Substitutions in an antibody Fv modelled against the MSP domain of D2007.2

An arginine on a loop of the target meets the antibody in three ways at once: through a salt bridge, against an aromatic ring, and through its backbone. The target is the MSP domain of the uncharacterized Caenorhabditis elegans protein D2007.2, and the binder is an Fv. All structures and binding outcomes here are computed predictions, and none comes from an assay.

Target sequence: GVTVIPRVARFSIEGGLSTHTLMNHSDNRIAVKITCSDNNMYRVTPVYATVEPGQSLPLHIARITSDLIKRDRLCVNILEADGNKEAREIFKKNANTRAPASINMALEA

Starting design: VH: QITLKESGPTLVKPTQTLTLTCTFSGFFSKPTAYIISWIRQPPGKALEWLASIFSTDQKHYNPSLKSRLTVTKDTSKNQVVLTMTNMDPVDTATYYCARVYNRGFDYWGQGTLVTVSS VL: DIQMTQSPSSLSTSVGDRVTITCRASQDIYEFLAWYQQKPGKAPKLLIYDASNLQSGVASRFSGSGSGTDFTFTISSLQPEDVATYFCQQNAFFTFTFGQGTKLEIK

Predicted structure:
Amino acid sequence: GVTVIPRVARFSIEGGLSTHTLMNHSDNRIAVKITCSDNNMYRVTPVYATVEPGQSLPLHIARITSDLIKRDRLCVNILEADGNKEAREIFKKNANTRAPASINMALEA
Amino acid sequence: QITLKESGPTLVKPTQTLTLTCTFSGFFSKPTAYIISWIRQPPGKALEWLASIFSTDQKHYNPSLKSRLTVTKDTSKNQVVLTMTNMDPVDTATYYCARVYNRGFDYWGQGTLVTVSS
Amino acid sequence: DIQMTQSPSSLSTSVGDRVTITCRASQDIYEFLAWYQQKPGKAPKLLIYDASNLQSGVASRFSGSGSGTDFTFTISSLQPEDVATYFCQQNAFFTFTFGQGTKLEIK
């Protein structure tokens, strides 16, 4: 399984950075793709990654300065990773054949 | 089969330091990834989260108790250790270790009652 | 710091009755709430995660709903083995906070 802590990213209207930890508890290598409901308001790093069994991945979320207060979401999309392929390739190859597992995160200002 | 078990003293005197060990197994053929938390429950009262430790050595503490708490790990022994300083009778509780999974605490130890009295 | 307040603190009802327990968070925790059952002398057991999802192996008479700050836990038809204390718990942030519990008894 996979865990993300914390599940909520909080920001002020002045923007800033929120840091989260994704941990791969499974015995399989995973590919991760992070999608966001507002890619103009938020920047996520990384968007694609692979995570070895037992390893963690820091997720960084940056918000621009904006007076617009609304709720947004990130989705952490997860596929098992084959061999040495890169995450972007794994998601591209499986776009129409496999539904990834997902973990929802909340973004608020 | 996933198991966790708490061990340590059941009686401590006020001002003493409590040290509890959580021994876990069954996560994998050997655990390479875990998040373990310590939670306590005074008799008849609410659960209180104390601390969490990641297998990567990331740590989080209850802010109200952080000056008294230390959590450490020894992954090669499948152990997590809680140290709590300056014990007081109000700290009398059952102490649990539990696994954090994305959805909450999915596996718990049986708990160990620690009594703090003269 | 996030406070979790449960209601009622105790409840006595009959086998077959519908049971409703509520939990209120002091701030928005979205769906990131879990419900636990704890029998005397035992560790808590996870029943519901992310407000409404049933944990594997948990009976279908248990359910949860809500989001934001107001959450409800329901037992559709109370069974004798459901006598226990029930807790909510937020897991939205770096810290974890439990409700004070609801003790459920049978008349």

Numbering is sequential along each chain. Binder residues carry VH or VL, and unprefixed residues belong to the target.

The arginine, Arg7, pairs with VL Asp50 and lies against VL Phe32, while VL Ala92 makes backbone hydrogen bonds with it and Val8. Nearby, VL Asp28 and VL Glu31 pair with Arg71 and Arg73. VH covers the strand residues Thr3, Ile5, Thr21 and Met23 and reaches the loop bearing His25 and Asp27. Each round modifies the parent, the best design so far.

Round 1 combines VH Thr32His, VH Tyr34Ser and VL Phe32Asp. The two original VH residues only graze the target, whereas VL Phe32 rests against Arg7, Val8 and Met105. Predicted binding goes down sharply, and no reliable complex emerges. Replacing a ring with a carboxylate beside nonpolar Val8 and Met105 is a plausible cause, though its effect is not isolated.

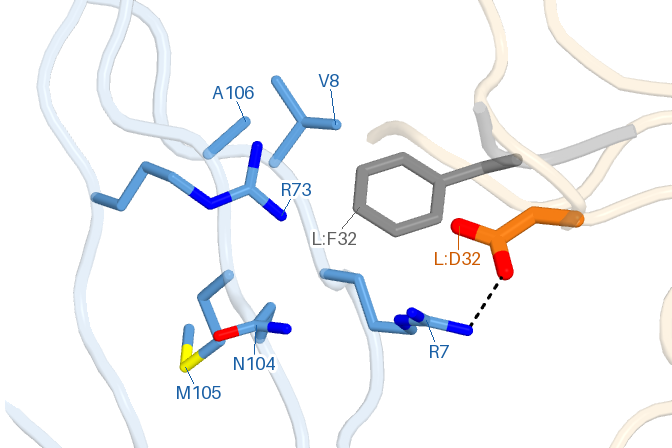
VL Phe32Asp, with the old side chain in gray, the new one in orange, and target residues including Arg7, Val8 and Met105 in blue. In every panel, a dashed line is a polar contact in that particular model; the text follows the consensus of the predictions, so the two can differ.

Round 2 makes VH Asn102Leu in CDR-H3, where the asparagine has a backbone hydrogen bond to Thr3. The computed verdict is an equivalent binder, and the parent stays. Leucine keeps that bond and adds contact with Gly1 and Val2, but other VH contacts with Gly1, Ile5 and Met23 lapse, perhaps cancelling the gain.

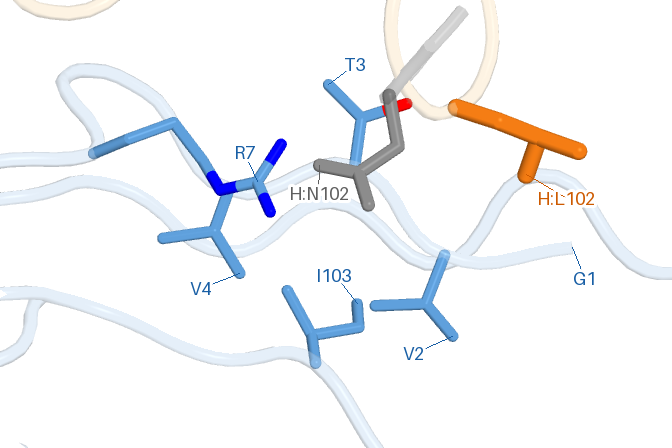
VH Asn102Leu with target Gly1, Val2, Thr3 and Arg7.

Round 3 makes VH Gln58Glu in CDR-H2, where glutamine lies against Thr21 and hydrogen bonds to it. With this substitution included, the binder is expected to track the parent closely, and it is not retained. Glutamate preserves both interactions, suggesting that the position tolerates a negative charge.

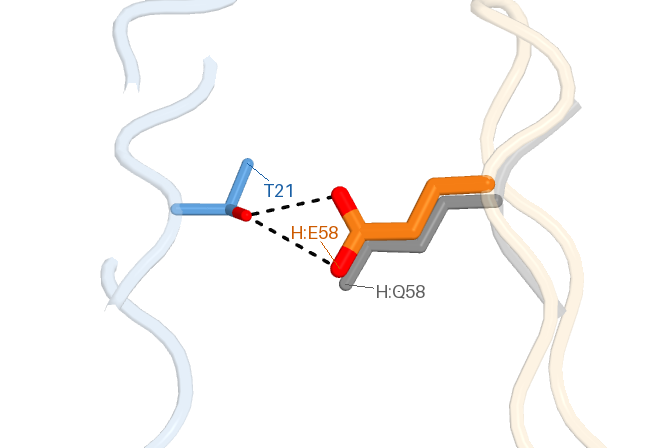
VH Gln58Glu with target Thr21.

Round 4 combines VH Phe28Ser, VH Gln58Arg and VL Phe93Gly. In the parent, VH Phe28 touches Asp27, VH Gln58 bonds to Thr21, and VL Phe93 covers Val8 and Arg10. The predictions suggest that the set leaves the binder about equally potent, so the parent stands. Arginine still bonds to Thr21, while serine and glycine make only marginal contact. Neither ring appears essential, although new VH contacts elsewhere may compensate.

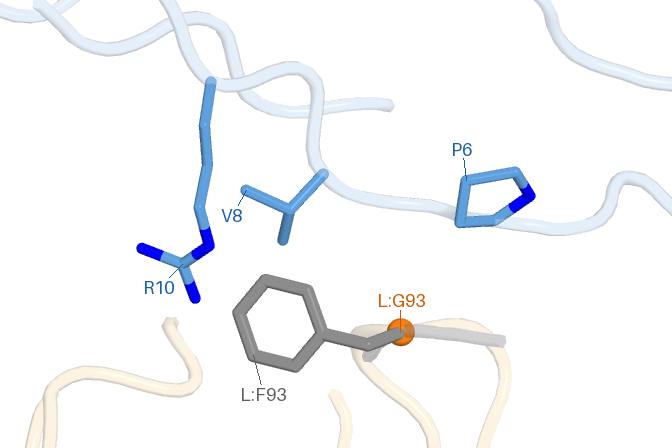
VL Phe93Gly with target Pro6, Val8 and Arg10.

Round 5 makes VL Tyr30Leu in CDR-L1. The tyrosine lies against Val8, Arg71, Ala106 and Glu108, and hydrogen bonds to the last. Swapped into the parent, leucine severely impairs predicted binding, and the Fv cannot be placed with confidence. A shorter, branched side chain probably cannot span the surface that the flat ring covers, and it has no hydroxyl.

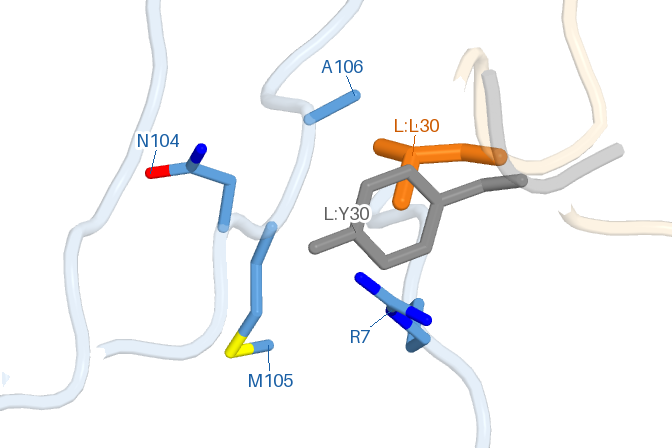
VL Tyr30Leu with target Arg7, Asn104, Met105 and Ala106, the parent overlaid on the new pose.

Round 6 combines VH Phe28Ser, VH Thr32Asn and VL Ala92Val. The original residues respectively touch Asp27, graze Gly54 and pair with the backbone of Arg7 and Val8. Modelled binding falls steeply, leaving no dependable pose. Since VH Phe28Ser is tolerated in round 4, suspicion falls on the other two. A branched valine might disturb the close approach of the two backbones.

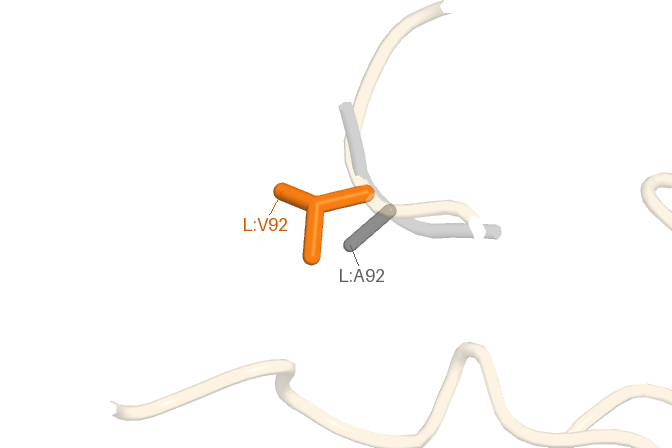
VL Ala92Val, with the parent overlaid on the new pose and no target residue near enough to draw.

Round 7 makes VH Thr56Lys, at a CDR-H2 residue in faint contact with Met23, Gly54 and Ser56. The predicted verdict is a greatly impaired binder. Lysine finds no stable partner, CDR-H1 contacts rearrange, and both the VH Asn102 bond to Thr3 and the VL Tyr30 packing against Glu108 disappear. The long, charged side chain may shift the whole Fv, which would explain how a lightly engaged position matters so much.

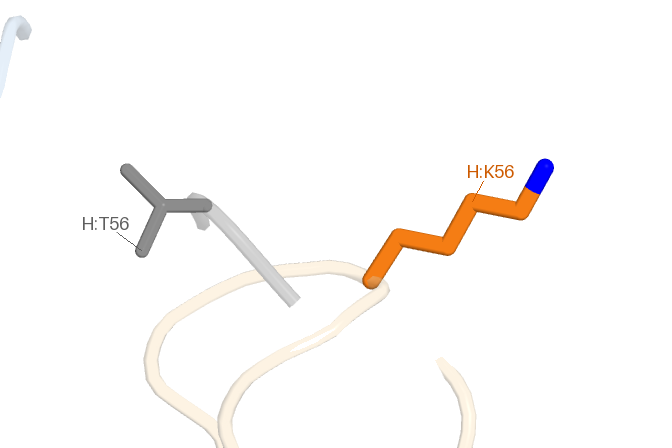
VH Thr56Lys, with the parent overlaid on the new pose and no target residue within drawing range.

Round 8 combines VH Thr32Gly, VH Ser55Leu and VH Gln58Tyr. The threonine skims Gly54, the serine skims Met23, and the glutamine bonds to Thr21. With all three included, the binder is expected to underperform the parent. Tyrosine loses the Thr21 bond, leucine makes no lasting contact, and VH Phe54 trades Ile5 for Gly54 and Gln55. A displaced CDR-H2 may be responsible, but no single substitution can be blamed.

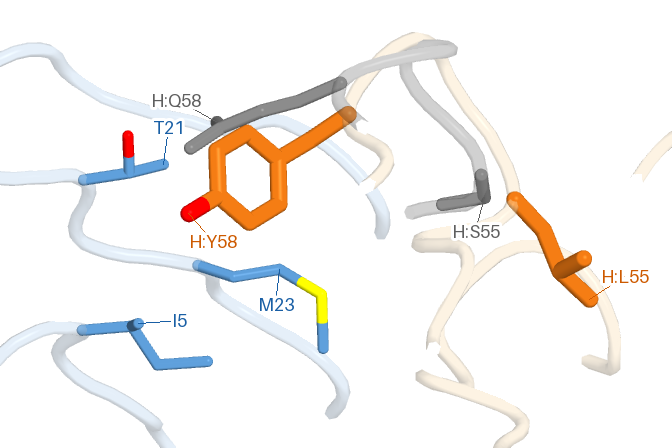
VH Gln58Tyr and VH Ser55Leu with target Ile5, Thr21 and Met23.

Round 9 combines VH Phe28Ser, VH Thr32Gly and VH Tyr101Thr. The phenylalanine lies against Asp27, the threonine grazes Gly54, and the tyrosine contacts Gly1 and His25. Together they may render the binder slightly more potent in the model, and this variant becomes the parent. VH Ser28 and VH Ser29 now hydrogen bond to Asp27, while VH Gly32 and VH Thr101 make little or no contact. VH Asn102 exchanges its Thr3 bond for one to the Val2 backbone. Hydroxyls plausibly suit Asp27 better than a phenyl ring does, though the credit belongs to the set.

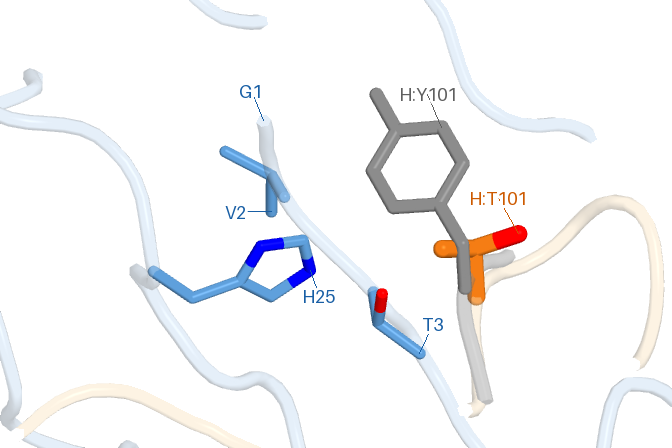
VH Tyr101Thr with target Gly1, Val2, Thr3 and His25.

Round 10 combines VH Ala33Tyr, VH Tyr34Trp and VL Ala92Phe. VH Ala33 sits against His25 and Gly54, VH Tyr34 brushes Met23 and His25, and VL Ala92 pairs with the backbone of Arg7 and Val8. Computed binding drops far below that of the parent, with no trustworthy complex. Large rings probably do not fit where the alanines approach the target, although the three effects cannot be separated.

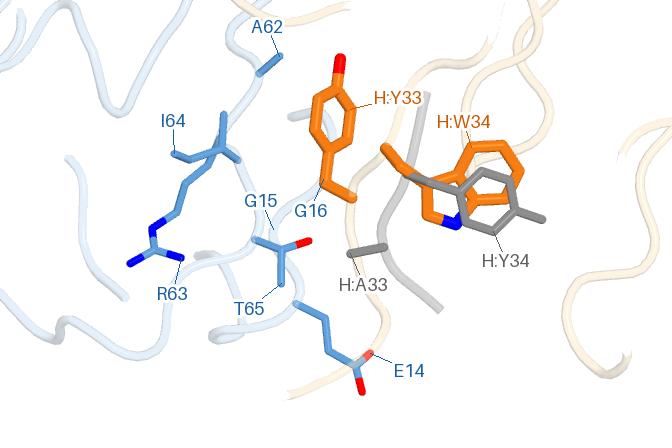
VH Ala33Tyr and VH Tyr34Trp with target residues including Glu14, Arg63 and Ile64, the parent overlaid on the new pose.

Round 11 makes VH Asn102Leu in the current parent. Here the asparagine bonds to the backbone of Val2 and Val4, makes a backbone hydrogen bond to Arg7, and lies against Thr3, Arg7 and Ile103. The computed verdict is an improved binder, which becomes the parent. Leucine gives up the Val2 and Val4 bonds, keeps the other contacts and restores the backbone bond to Thr3, while VH Ile35 gains contact with His25. The same substitution is neutral in round 2, so its benefit seems to depend on the round 9 substitutions, possibly the smaller neighbour VH Thr101.

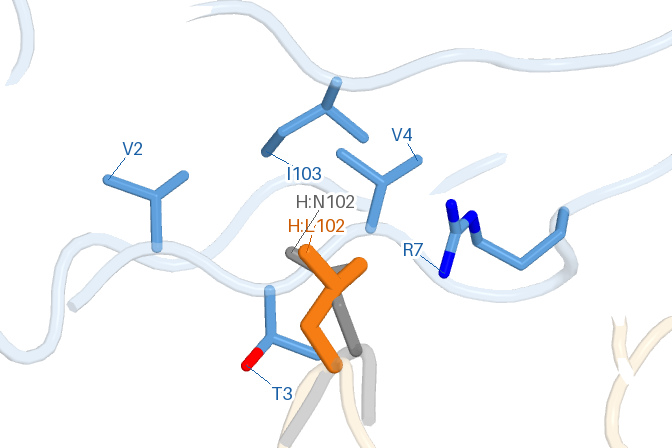
VH Asn102Leu with target Thr3, Arg7 and Ile103.

Round 12 makes VL Phe93Trp, at the CDR-L3 ring that covers Val8 and Arg10. With tryptophan in place, the binder is predicted to fall short of the parent. The larger ring touches the same two residues, and CDR-H1 even gains contacts, so the contacts do not explain the decline.

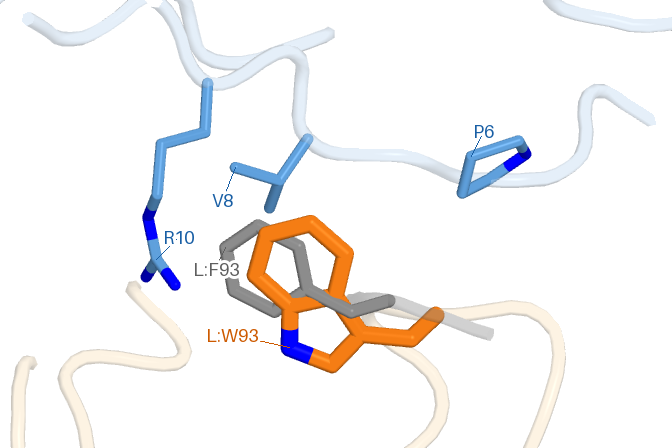
VL Phe93Trp with target Pro6, Val8 and Arg10.

Round 13 combines VH Gln58His, VH Leu102Met and VL Gln27Glu. The VH and VL glutamines bond to Thr21 and Arg10 respectively, and the leucine engages Thr3, Arg7 and Ile103. The set is predicted to render the binder far less potent. Histidine loses Thr21, and both methionine and VH Ile35 lose Thr3. Glutamate forms a salt bridge with Arg10 but also sits near Glu108. The lost VH contacts and this repulsion may together outweigh the new ion pair.

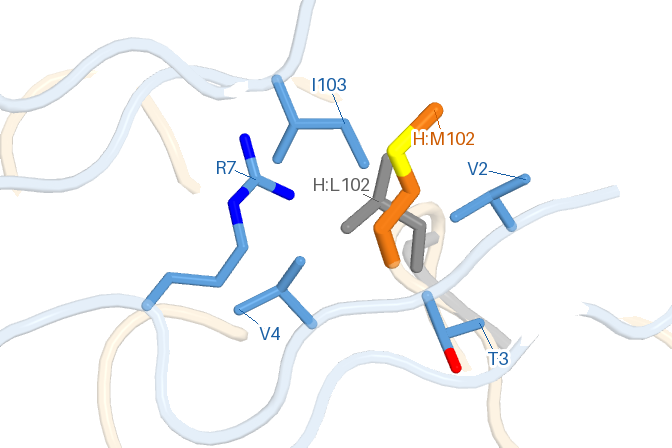
VH Leu102Met with target Thr3, Arg7 and Ile103.

Round 14 combines VH Tyr34Met, VH Leu102Tyr and VL Glu31Asp. In the parent, the tyrosine brushes Met23 and His25, the leucine engages Thr3, Arg7 and Ile103, and the glutamate pairs with Arg73. Swapped into the parent, the three impair modelled binding. Both new VH residues keep their predecessors' contacts, but aspartate loses the salt bridge and VH Ile35 loses Thr3 and His25. Aspartate, one methylene shorter, may be unable to reach Arg73, though its share of the decline is uncertain.

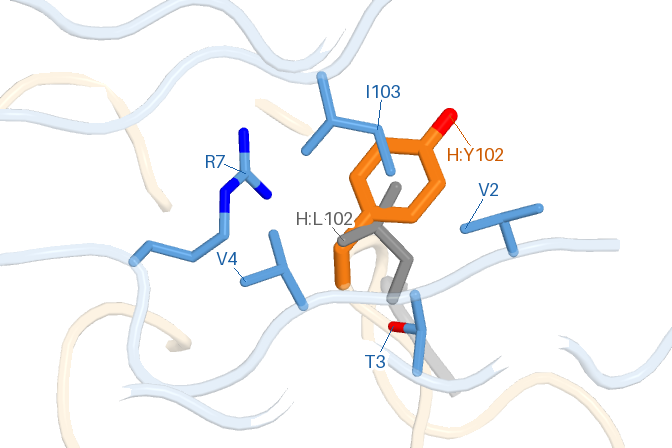
VH Leu102Tyr with target Thr3, Arg7 and Ile103.

Round 15 combines VH Tyr34Phe, VL Ala92Val and VL Phe93Gly. The tyrosine skims Met23 and His25, the alanine pairs with the target backbone, and the phenylalanine covers Val8 and Arg10. Predicted binding goes down by a wide margin. Valine retains the backbone bonds to Arg7 and Val8 and adds packing against Val8, glycine only grazes Ile5 and Pro6, and VL Gln27 loses Arg10. Because the glycine is tolerated in round 4 and the valine also features in round 6, valine is the likelier cause, although broken backbone pairing cannot be the reason here.

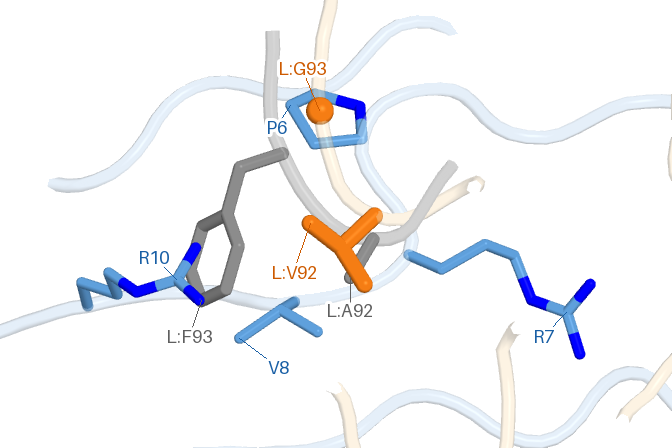
VL Ala92Val and VL Phe93Gly with target Pro6, Arg7, Val8 and Arg10.

Round 16 makes VL Phe93Asp, again replacing the ring over Val8 and Arg10. Computed binding stays put, and so does the parent. Aspartate merely brushes Pro6, and the hydrogen bonds from VL Gln27 to Arg10 and VL Tyr30 to Glu108 vanish. New VH contacts with His25 and Ile5 may offset these losses.

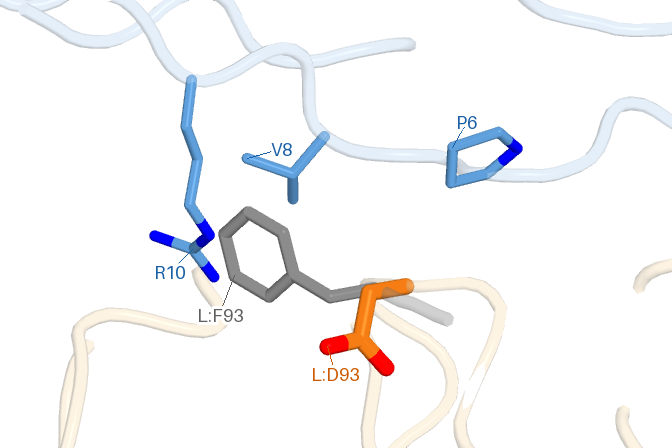
VL Phe93Asp with target Pro6, Val8 and Arg10.

Round 17 makes VL Phe94Thr in CDR-L3, where the ring lies against Ile5 and Pro6. The predicted verdict is an improved binder, which becomes the parent. Threonine keeps the Pro6 contact, and VH Phe54 now reaches Ile5. The two rings may have been competing for Ile5, so that a smaller VL residue lets CDR-H2 settle against it.

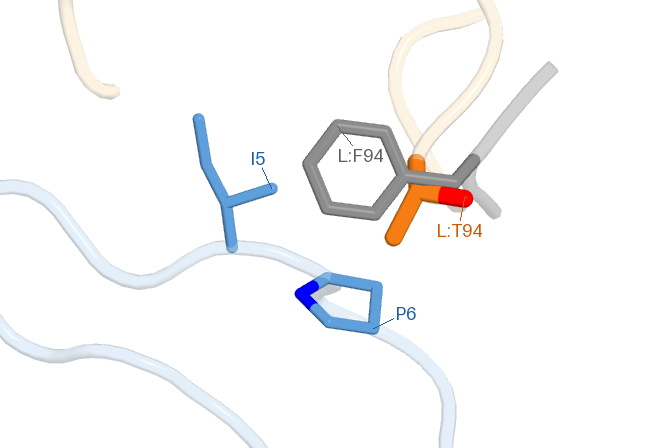
VL Phe94Thr with target Ile5 and Pro6.

Round 18 combines VH Gln58Glu, VH Leu102Gln and VL Phe93Asp. The original glutamine bonds to Thr21, the leucine engages Thr3, Arg7 and Ile103, and the phenylalanine covers Val8 and Arg10. With these included, the binder is expected to stay level with the parent, which is kept. Glutamate holds Thr21, the new glutamine reproduces the leucine contacts and adds a bond to the Val4 backbone, and aspartate only skims Pro6. The fit of VH residue 102 may therefore matter more than its hydrophobicity.

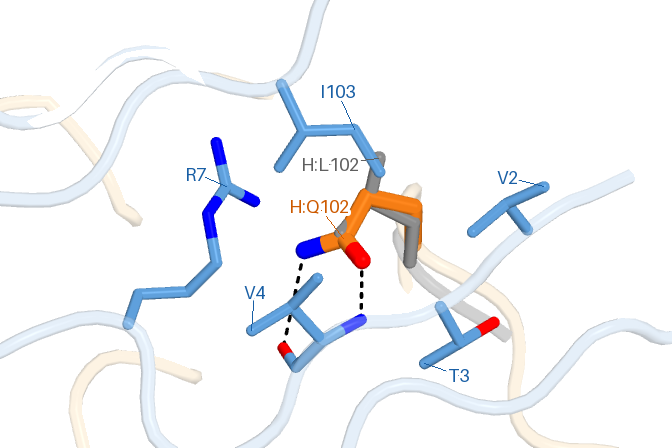
VH Leu102Gln with target Thr3, Val4, Arg7 and Ile103.

The best design overall is the round 17 variant, carrying VH Phe28Ser, VH Thr32Gly, VH Tyr101Thr, VH Asn102Leu and VL Phe94Thr. Its predicted binding is far better than that of the starting design, and its interface is modelled with confidence.

Final design: VH: QITLKESGPTLVKPTQTLTLTCTFSGFSSKPGAYIISWIRQPPGKALEWLASIFSTDQKHYNPSLKSRLTVTKDTSKNQVVLTMTNMDPVDTATYYCARVTLRGFDYWGQGTLVTVSS VL: DIQMTQSPSSLSTSVGDRVTITCRASQDIYEFLAWYQQKPGKAPKLLIYDASNLQSGVASRFSGSGSGTDFTFTISSLQPEDVATYFCQQNAFTTFTFGQGTKLEIK

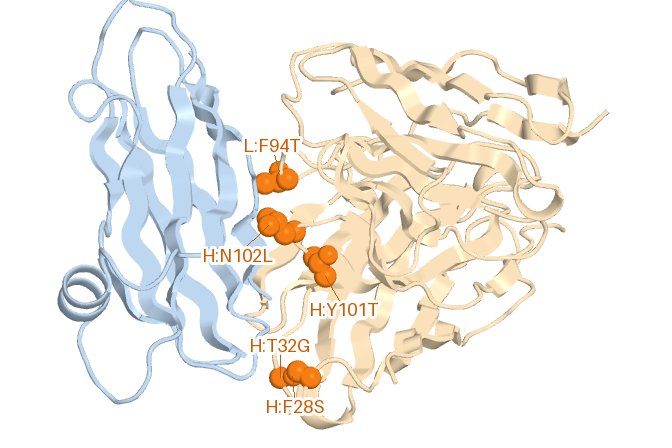
The final complex, with the target in pale blue, the binder in pale orange, and side chains that differ from the start as orange spheres.

Against this target, the predictions favor aromatic and acidic VL residues around Arg7, Val8 and Arg73. The clearest case is VL Tyr30, where leucine alone is very costly. Evidence for a ring at VL Phe32 and for the reach of VL Glu31 comes only from combined substitutions, and the VL Asp50 salt bridge to Arg7 is retained but untested. In CDR-L3, they favor alanine at VL 92 and threonine over phenylalanine at VL 94, while VL 93 can do without its ring.

On VH, the predictions favor a side chain at position 58 that keeps the Thr21 hydrogen bond, as glutamine, glutamate and arginine do. Smaller residues at VH 28, 32 and 101 help slightly as a group. In that setting leucine at VH 102 fits against Thr3, Arg7 and Ile103, with glutamine a possible alternative. VH Ile35 and VH Phe54, never varied, supply nonpolar cover for Thr3, Ile5 and Met23. The predictions disfavor lysine at VH 56 and tryptophan at VL 93 and, less certainly, added bulk at VL 92 or VH 33.